# Designing a minibinder against a DUF5666 domain-containing protein

The target was a DUF5666 domain-containing protein from Hyphomicrobiales.

Target sequence: MTRHVLAALAALTAVAAATPSQAADRVRRECDASGVADISMSARWEKRGDRRKFSTEFEAAPGGAFSEGDRIVIRVEGVNVGGVRLETVLGGDLVGDLNLDTRPQEDAKPFPSDFPAVGRGARVEVLRRGEAVLSCKLR

Starting binder sequence: QSFEYYFQRFRRRLADAARRASSGSARGIRAAREEIRSATRDFRRGLREDYGYGAVSRFRRLLLLLLLQ

Structure prediction before any mutation:
């Protein structure tokens, strides 16, 4: 595409991005990442009033570097916010879910006291044995 | 989409995998494994989209009941 066409598309995108949110008391930020050997993560931060939720899901194909029972740690802005052990699901994929909620239910845990402030660009990392294996920045 | 929609799609794909494995050939068994993996991934991700993170865990009692039938 020519430079003038790309600039026009960017301007139209910028106008659409300036549309005010109709859910003014709700903030939602998300990010995803994929890596070699068919690994992937997704993360979501939500805030509405006093209610906060933070979730991360990690998936890995079988037969690679990950095994059932491996512990992964989630780090947000450099802070360890929790860990989970990978479980094998039907079909062989390894999955780990961390769900934090200010009002926890059966599948969620409370936020740790040192959970950092979350703004645009906050970094979410999945670590195995102290090594970041995937990372993404909340949009 | 409802939970039943995702569950019935999942069941249909598992049945398809069973048919692919029925010949007992290595090719058929490999195809079945790939289908089961894909179906499980799609089921988990579909529930996540409509019911949020942790949806499979939240519906686990219902899943157990439906699978025991």
């Amino acid at each position: 595409m020519t430079r003038h066409v790309l600039a026009a598309l960017a301007a139209l995108t910028a106008v659409a991005a300036a549309t005010p949110s109709q859910a003014a008391d709700r903030v939602r930020r998300e990010c995803d990442a994929s890596g070699v050997a068919d690994i992937s993560m997704s993360a979501r931060w939500e805030k509405r009033g006093d209610r906060r939720k933070f979730s991360t899901e990690f998936e890995a194909a079988p037969g690679g570097a990950f095994s059932e029972g491996d512990r992964i740690v989630i780090r947000v802005e450099g802070v360890n916010v929790g860990g989970v052990r990978l479980e094998t699901v039907l079909g062989g994929d390894l999955v780990g879910d961390l769900n934090l909620d200010t009002r926890p239910q059966e599948d969620a845990k409370p936020f740790p006291s040192d959970f950092p402030a979350v703004g645009r660009g906050a970094r979410v990392e999945v670590l195995r044995r102290g090594e970041a294996v995937l990372s993404c920045k909340l949009r | 989409q409802s939970f039943e929609y995702y569950f019935q799609r999942f069941r249909r794909r598992l049945a398809d995998a069973a048919r692919r494995a029925s010949s007992g050939s290595a090719r058929g068994i490999r195809a079945a494994r790939e289908e089961i993996r894909s179906a499980t991934r799609d089921f988990r991700r579909g529930l996540r989209e409509d019911y949020g993170y942790g949806a499979v865990s939240r519906f686990r009692r219902l899943l157990l009941l439906l699978l025991l039938q």

Every structure and every outcome described here was computed, not measured, so all statements about binding are predictions.

## 1. R41N

The first variant replaced Arg41, in the binder's second helix, with asparagine. It was predicted to be strongly deleterious, and the starting design remained the parent sequence.

In the parent model, Arg41 formed salt bridges with the target's Asp38 and Asp93. Asparagine is shorter and carries no charge, so it could not replace either one. The likely reason for the drop is the loss of positive charge facing two acidic residues. The model did not settle on a reliable placement for the variant, so no new contacts could be read.

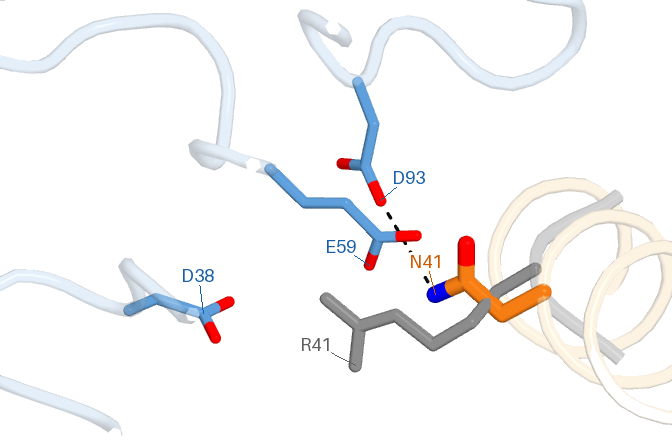
R41N in close-up, with the old side chain in gray, the new one in orange and target residues Asp38, Glu59 and Asp93 in blue. Only one of the repeated predictions is pictured each time, with dashes for its possible hydrogen bonds; the text goes by what most predictions agree on, which may be fewer bonds.

## 2. R37A

This variant shortened Arg37, also in the second helix, to alanine. Computed binding went down by a large margin, and the parent sequence stayed unchanged.

Arg37 had done two jobs in the parent: it formed salt bridges with the target's Asp38 and Asp93, and it packed against Ala61, Gly91 and Asp93. Alanine has neither the charge nor the length for this. Losing both at once probably explains the result, although the variant's own pose was too uncertain to show what took their place.

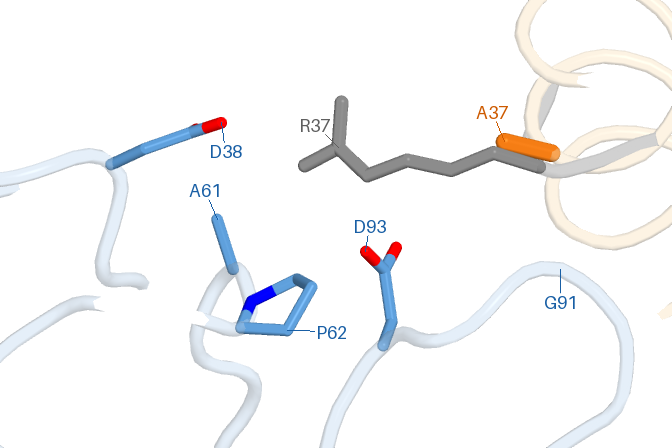
R37A in close-up, with target residues Asp38, Ala61, Pro62, Gly91 and Asp93.

## 3. R37Q/R48V/S57N

Three substitutions came together here: Arg37 to glutamine and Arg48 to valine in the second helix, and Ser57 to asparagine in the third. The variant scored far below the parent sequence, which was kept.

Arg37 had paired with the target's Asp38 and Asp93. Arg48 had formed a salt bridge with Glu57 and a hydrogen bond to Ser42. Ser57 had only a marginal contact with Asp107. Two positive charges facing an acidic surface were therefore removed, which plausibly hurt. The three effects cannot be separated, and the model offered no trustworthy pose for the variant.

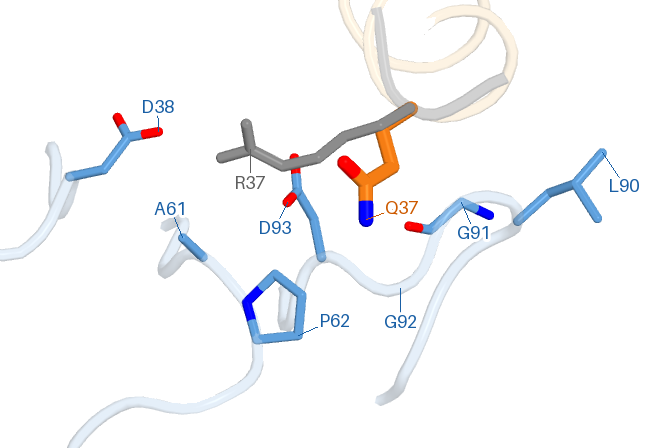
R37Q, with the variant laid onto the earlier design's pose, near target residues Asp38, Ala61, Pro62, Leu90, Gly91, Gly92 and Asp93.

## 4. R27E/E49D/L63I

This variant changed Arg27 to glutamate and Glu49 to aspartate in the second helix, and Leu63 to isoleucine in the third. By the model it was more likely to bind than the starting design, and it became the new parent sequence.

None of the three positions had a steady contact with the target, before or after. The interface therefore does not explain the gain. The substitutions were tested only as a set, so none can be credited individually.

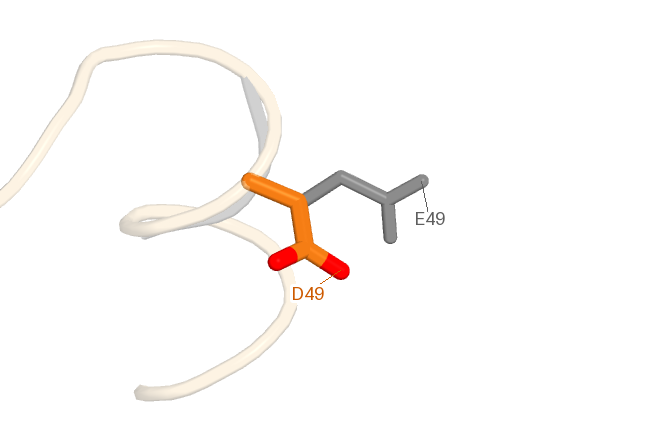
E49D in close-up, with no target residue close enough to be drawn.

## 5. I36M/R44Y/R58H

Two substitutions fell in the second helix, Ile36 to methionine and Arg44 to tyrosine, and one in the third, Arg58 to histidine. The combination was predicted to be highly deleterious and was not carried forward.

Ile36 had packed on the target's Leu90 and Gly91, but Met36 kept only a faint contact with Gly91. Arg44 had bridged Glu57 and Asp97 while packing on Val95; Tyr44 packed on Val89 instead. His58 gained a hydrogen bond to Glu106. The binder also shifted, and Leu14 and Thr40 lost their packing on Leu90 and Val89.

New hydrogen bonds from Arg48 to Ser42, and from Ser57 to Asp97 and Asn99, did not make up for this. Losing the charge at position 44 may have contributed, but the combined test cannot isolate it.

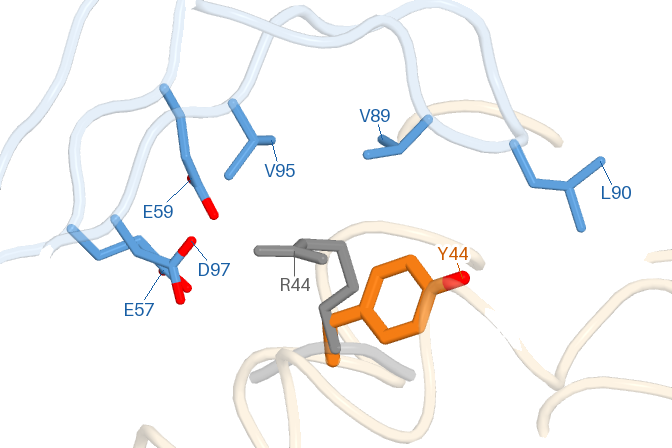
R44Y in close-up, with target residues Glu57, Glu59, Val89, Leu90, Val95 and Asp97.

## 6. R48Q

Here Arg48, in the second helix, became glutamine, with nothing else altered. The variant scored far below the parent sequence, which was retained.

In the parent, Arg48 formed a salt bridge with the target's Glu57. Glutamine is polar but uncharged, so it could not keep that pairing. The result suggests that polarity alone was not enough at this position and that the positive charge mattered. The variant's pose was again too uncertain for its contacts to be described.

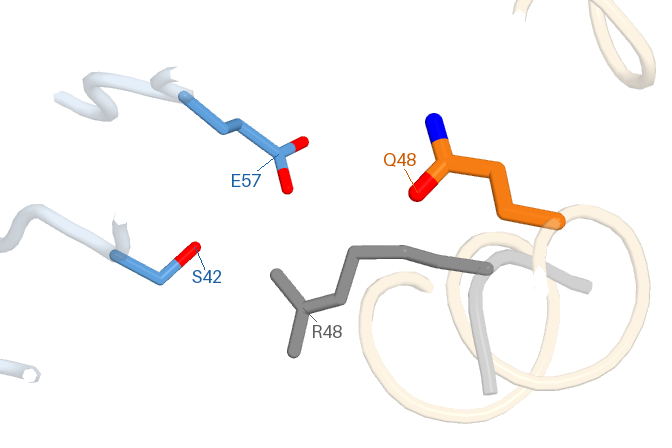
R48Q in close-up, with target residues Ser42 and Glu57.

## 7. L14V

This variant trimmed Leu14, in the first helix, to valine. Computed binding went down, clearly but less severely than with the arginine replacements, and the parent sequence stood.

Leu14 had packed on the target's Leu90. Val14, a smaller hydrophobic residue, no longer reached the target steadily. The binder's Phe10 picked up packing on Leu90, but this did not restore the score. The shorter side chain probably left this greasy contact less well filled.

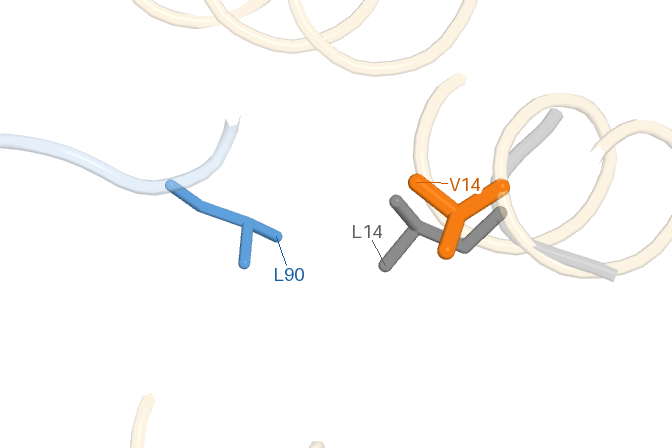
L14V in close-up, with target residue Leu90.

## 8. Y53P

The substitution replaced Tyr53, in the loop between the second and third helices, with proline. It was predicted to be beneficial, and the variant became the new parent sequence.

Tyr53 had made a hydrogen bond to the target's Ser42 and packed on Ser42, Arg44, Ser55 and Glu57. Pro53 gave up the hydrogen bond but packed on Ser42, Ala43, Arg44, Ser55 and Thr56.

The binder settled into a shifted pose. In it, the backbone of Gly54 formed hydrogen bonds to Glu57 and Asn99, and Arg48 added a salt bridge with Glu59. Arg37 lost its packing on Ala61, and Arg45 lost a hydrogen bond to Ser40. The gain may owe more to these neighboring contacts than to the proline's own packing.

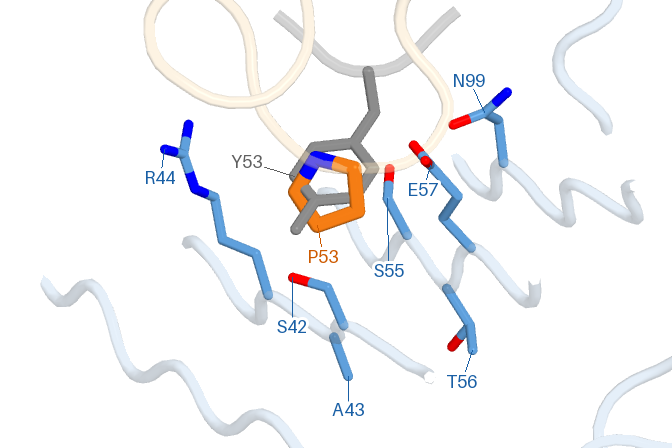
Y53P in close-up, with target residues Ser42, Ala43, Arg44, Ser55, Thr56, Glu57 and Asn99.

## 9. L67F

Leu67, near the end of the third helix, became phenylalanine. The substitution was predicted to be neutral, and the parent sequence was kept.

Neither the leucine nor the larger, aromatic phenylalanine had a steady contact with the target. With no interface role to gain or lose, little change would be expected.

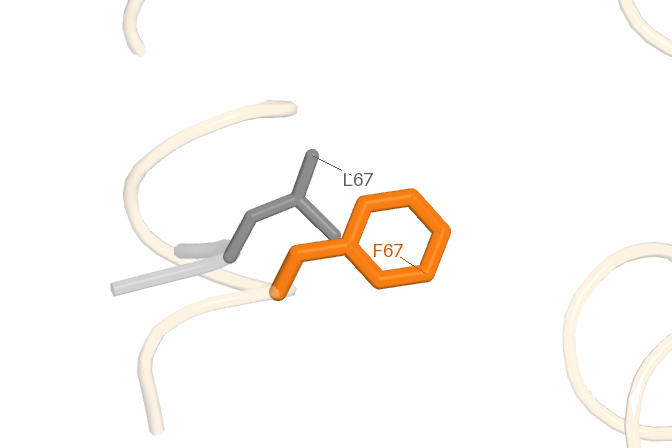
L67F in close-up, with no target residue close enough to be drawn.

## 10. Q1P

This variant put proline in place of Gln1, at the very start of the binder. It scored level with the parent sequence, which stayed in place.

Position 1 did not touch the target steadily with either residue. The one listed change was elsewhere: Arg61, in the third helix, lost its salt bridge with the target's Glu106. Since the score held, that single pairing was probably not critical.

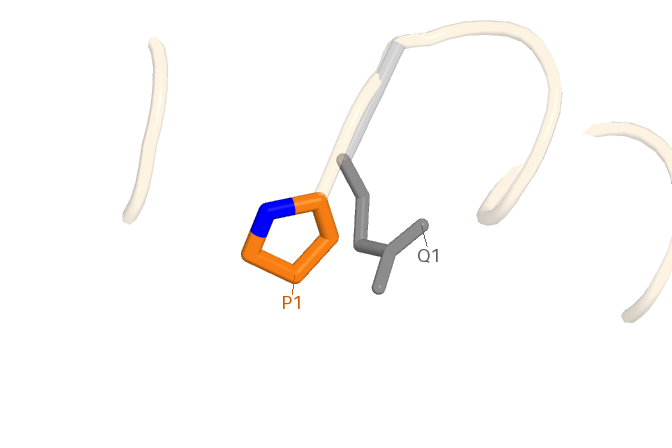
Q1P in close-up, with no target residue close enough to be drawn.

## 11. P53W

Position 53 was changed again, this time from proline to tryptophan. By the model the variant was much less likely to bind, so Pro53 was retained.

Trp53 packed on the same target residues as Pro53 had: Ser42, Ala43, Arg44, Ser55 and Thr56. The differences lay around it. As the pose shifted, Gly54 lost its backbone hydrogen bonds to Glu57 and Asn99, and Arg48 lost its salt bridge with Glu59. Ile36 gained packing on Gly91. The bulky aromatic ring may have been incompatible with the closer fit of the neighboring loop.

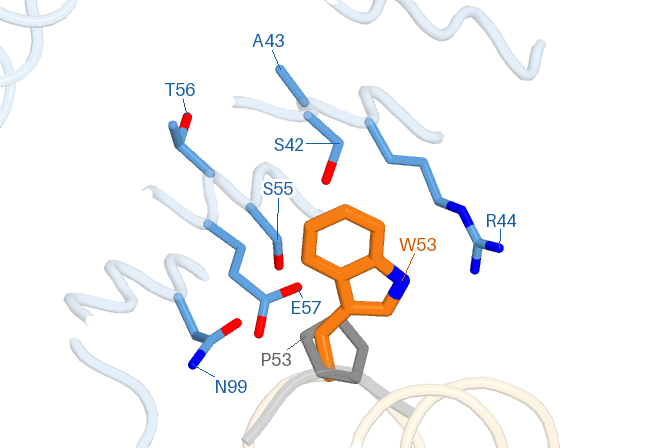
P53W, with the old binder laid onto the new pose, near target residues Ser42, Ala43, Arg44, Ser55, Thr56, Glu57 and Asn99.

## 12. R48I/R58N/R60Y

Three arginines were replaced together: Arg48 in the second helix by isoleucine, and Arg58 and Arg60 in the third by asparagine and tyrosine. Computed binding fell sharply, and the parent sequence was unchanged.

Arg48 had bridged the target's Glu57 and Glu59; Ile48 only packed on Glu57. Arg58 had made hydrogen bonds to Ser55 and Asn99, and Arg60 salt bridges with Glu87 and Asp107. Neither replacement held a steady contact.

The pose shifted, Gly54's backbone hydrogen bonds disappeared, and Thr40 no longer packed on Val89. Removing three positive charges from an acidic surface is a reasonable explanation, but the share of each is unknown.

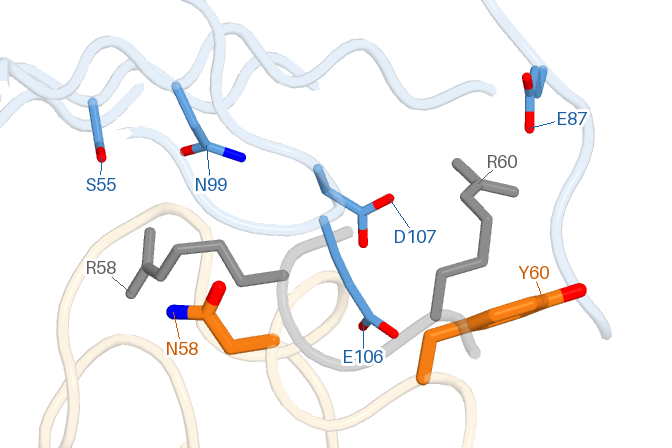
R58N and R60Y in close-up, with target residues Ser55, Glu87, Asn99, Glu106 and Asp107.

## 13. G54E

Gly54, in the loop beside Pro53, was replaced by glutamate. The substitution was predicted to be strongly deleterious, and glycine was kept.

The backbone of Gly54 had formed hydrogen bonds to the target's Glu57 and Asn99. Both were lost with Glu54, whose negative charge instead lay close to the target's Asp101. That repulsion probably contributed.

In the shifted pose, Arg60 paired with Asp97 and Arg61 with Asp107. Leu14, Thr40 and Pro53 lost packing on Leu90, Val89 and Ala43 respectively. The new salt bridges were evidently not enough to compensate.

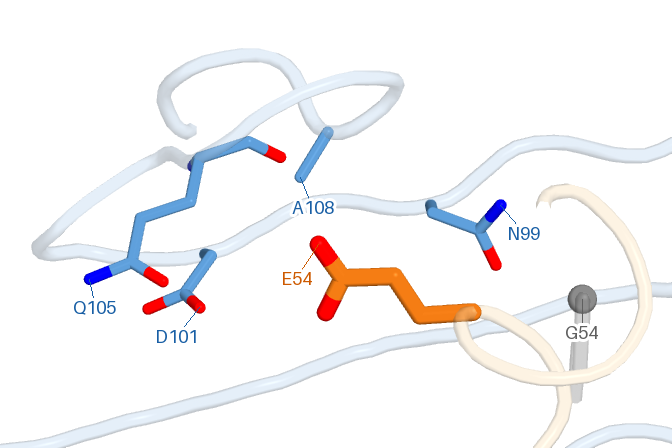
G54E, with the old binder laid onto the new pose, near target residues Asn99, Asp101, Gln105 and Ala108.

## 14. R44P

This variant placed proline at Arg44, within the second helix. It scored far below the parent sequence, which was kept.

Arg44 had formed salt bridges with the target's Glu57, Glu59 and Asp97 and had packed on Val95. Proline has no charge to offer these acidic residues, which likely accounts for at least part of the loss. Proline also tends to disrupt helices, but no dependable pose was available to show whether that happened.

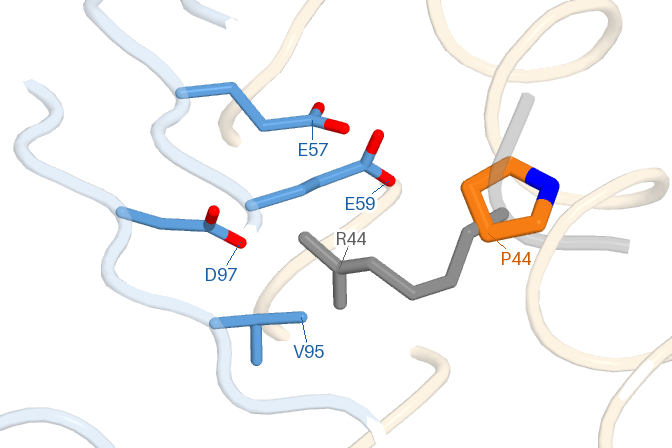
R44P, with the variant laid onto the earlier design's pose, near target residues Glu57, Glu59, Val95 and Asp97.

## 15. R48M/P53Y/R60A

This set changed Arg48 to methionine in the second helix, Pro53 back to tyrosine in the loop, and Arg60 to alanine in the third helix. By the model the variant was far less likely to bind, and the parent sequence remained.

The parent had Arg48 paired with the target's Glu57 and Glu59, Arg60 paired with Glu87 and Asp107, and Pro53 packed along Ser42 to Arg44 and on Ser55 and Thr56. Two of the substitutions removed positive charge near acidic residues, a plausible source of harm. With no clear pose and three simultaneous edits, the blame cannot be divided.

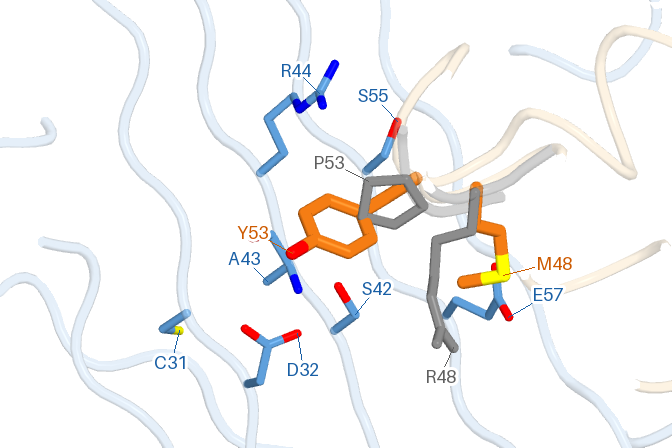
P53Y and R48M, with the variant laid onto the earlier design's pose, near target residues Cys31, Asp32, Ser42, Ala43, Arg44, Ser55 and Glu57.

## 16. R45Q

Arg45, in the second helix, became glutamine. Computed binding was essentially unchanged, and the parent sequence was not replaced.

Arg45 had formed a salt bridge with the target's Glu59, and Gln45 made no steady contact. Arg37 also lost packing on Asp93, and Thr40 lost packing on Val89. In return, Arg48 packed on Glu57 and Ser57 formed a hydrogen bond to Asp107. These gains may have offset the losses, so the Arg45 pairing appeared dispensable in this setting.

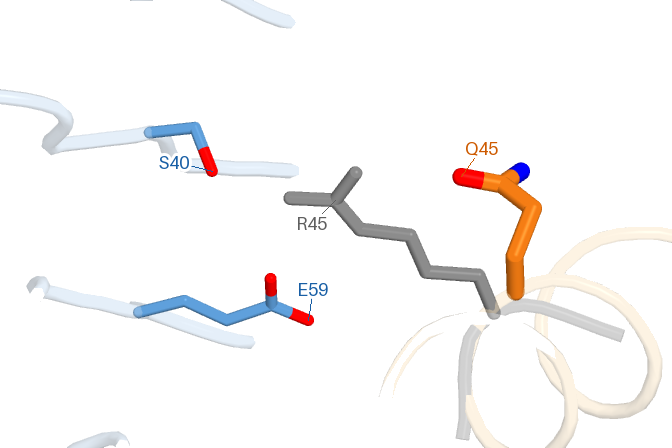
R45Q in close-up, with target residues Ser40 and Glu59.

## 17. R33V

The substitution exchanged Arg33, in the second helix, for valine. It was predicted to be neutral, and the parent sequence was kept.

Neither residue touched the target steadily, so losing this positive charge cost no direct pairing. The backbone of Pro53 gained a hydrogen bond to the target's Ser55, with no visible benefit to the score.

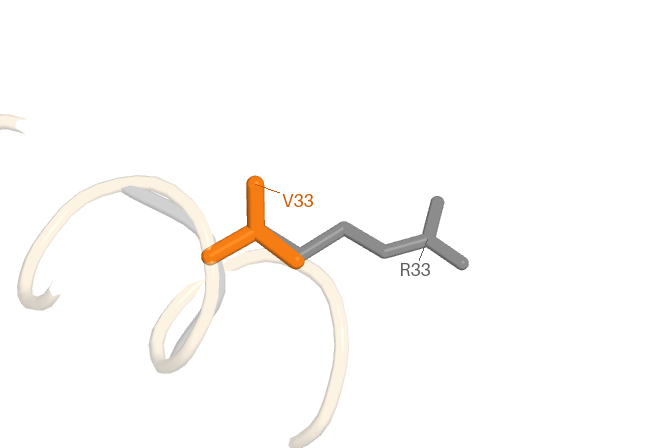
R33V, with the old binder laid onto the new pose and no target residue close enough to be drawn.

## Final design

The overall best was the variant from trial 8, which carried R27E/E49D/L63I and Y53P. It scored far above the starting design, with a confidently predicted interface.

Final binder sequence: QSFEYYFQRFRRRLADAARRASSGSAEGIRAAREEIRSATRDFRRGLRDDYGPGAVSRFRRLILLLLLQ

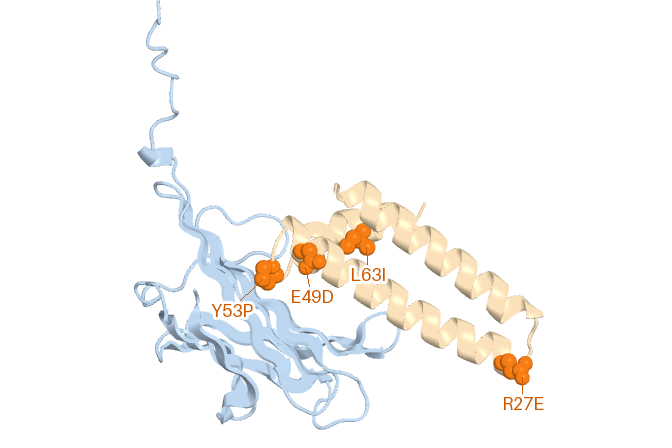
The whole final complex, with the target in pale blue, the binder in pale orange and the side chains that differ from the start as orange spheres.

## What this target wants from a binder

The predictions favor a positively charged second helix facing the target's acidic residues. Arg37, Arg44 and Arg48 carry much of this interface, pairing with Asp38, Asp93, Glu57, Glu59 and Asp97. Single substitutions to uncharged residues at each were strongly unfavorable. Arg41 was just as sensitive in the starting design, though its salt bridges are not among the final model's contacts.

Charge is not equally valuable everywhere. Arg45 tolerated glutamine, and Arg33 tolerated valine. Arg58 and Arg60 make polar or charged contacts in the final model and seem worth keeping, but they were replaced only in combinations, so their individual importance is unproven.

Leu90 on the target favors a hydrophobic partner. Leucine at position 14 was preferred to the smaller valine. Ile36 also packs there, but its replacement was never tested alone.

In the loop, the predictions favor proline at 53 and glycine at 54. Proline beat tyrosine when tested directly, and tryptophan did poorly despite touching the same target residues. The backbone contacts of Gly54 with Glu57 and Asn99 therefore look worth protecting, and glutamate at 54 is best avoided.

Finally, contacts are an incomplete guide: the gain from R27E/E49D/L63I came without any steady contact at those positions, and its cause remains open.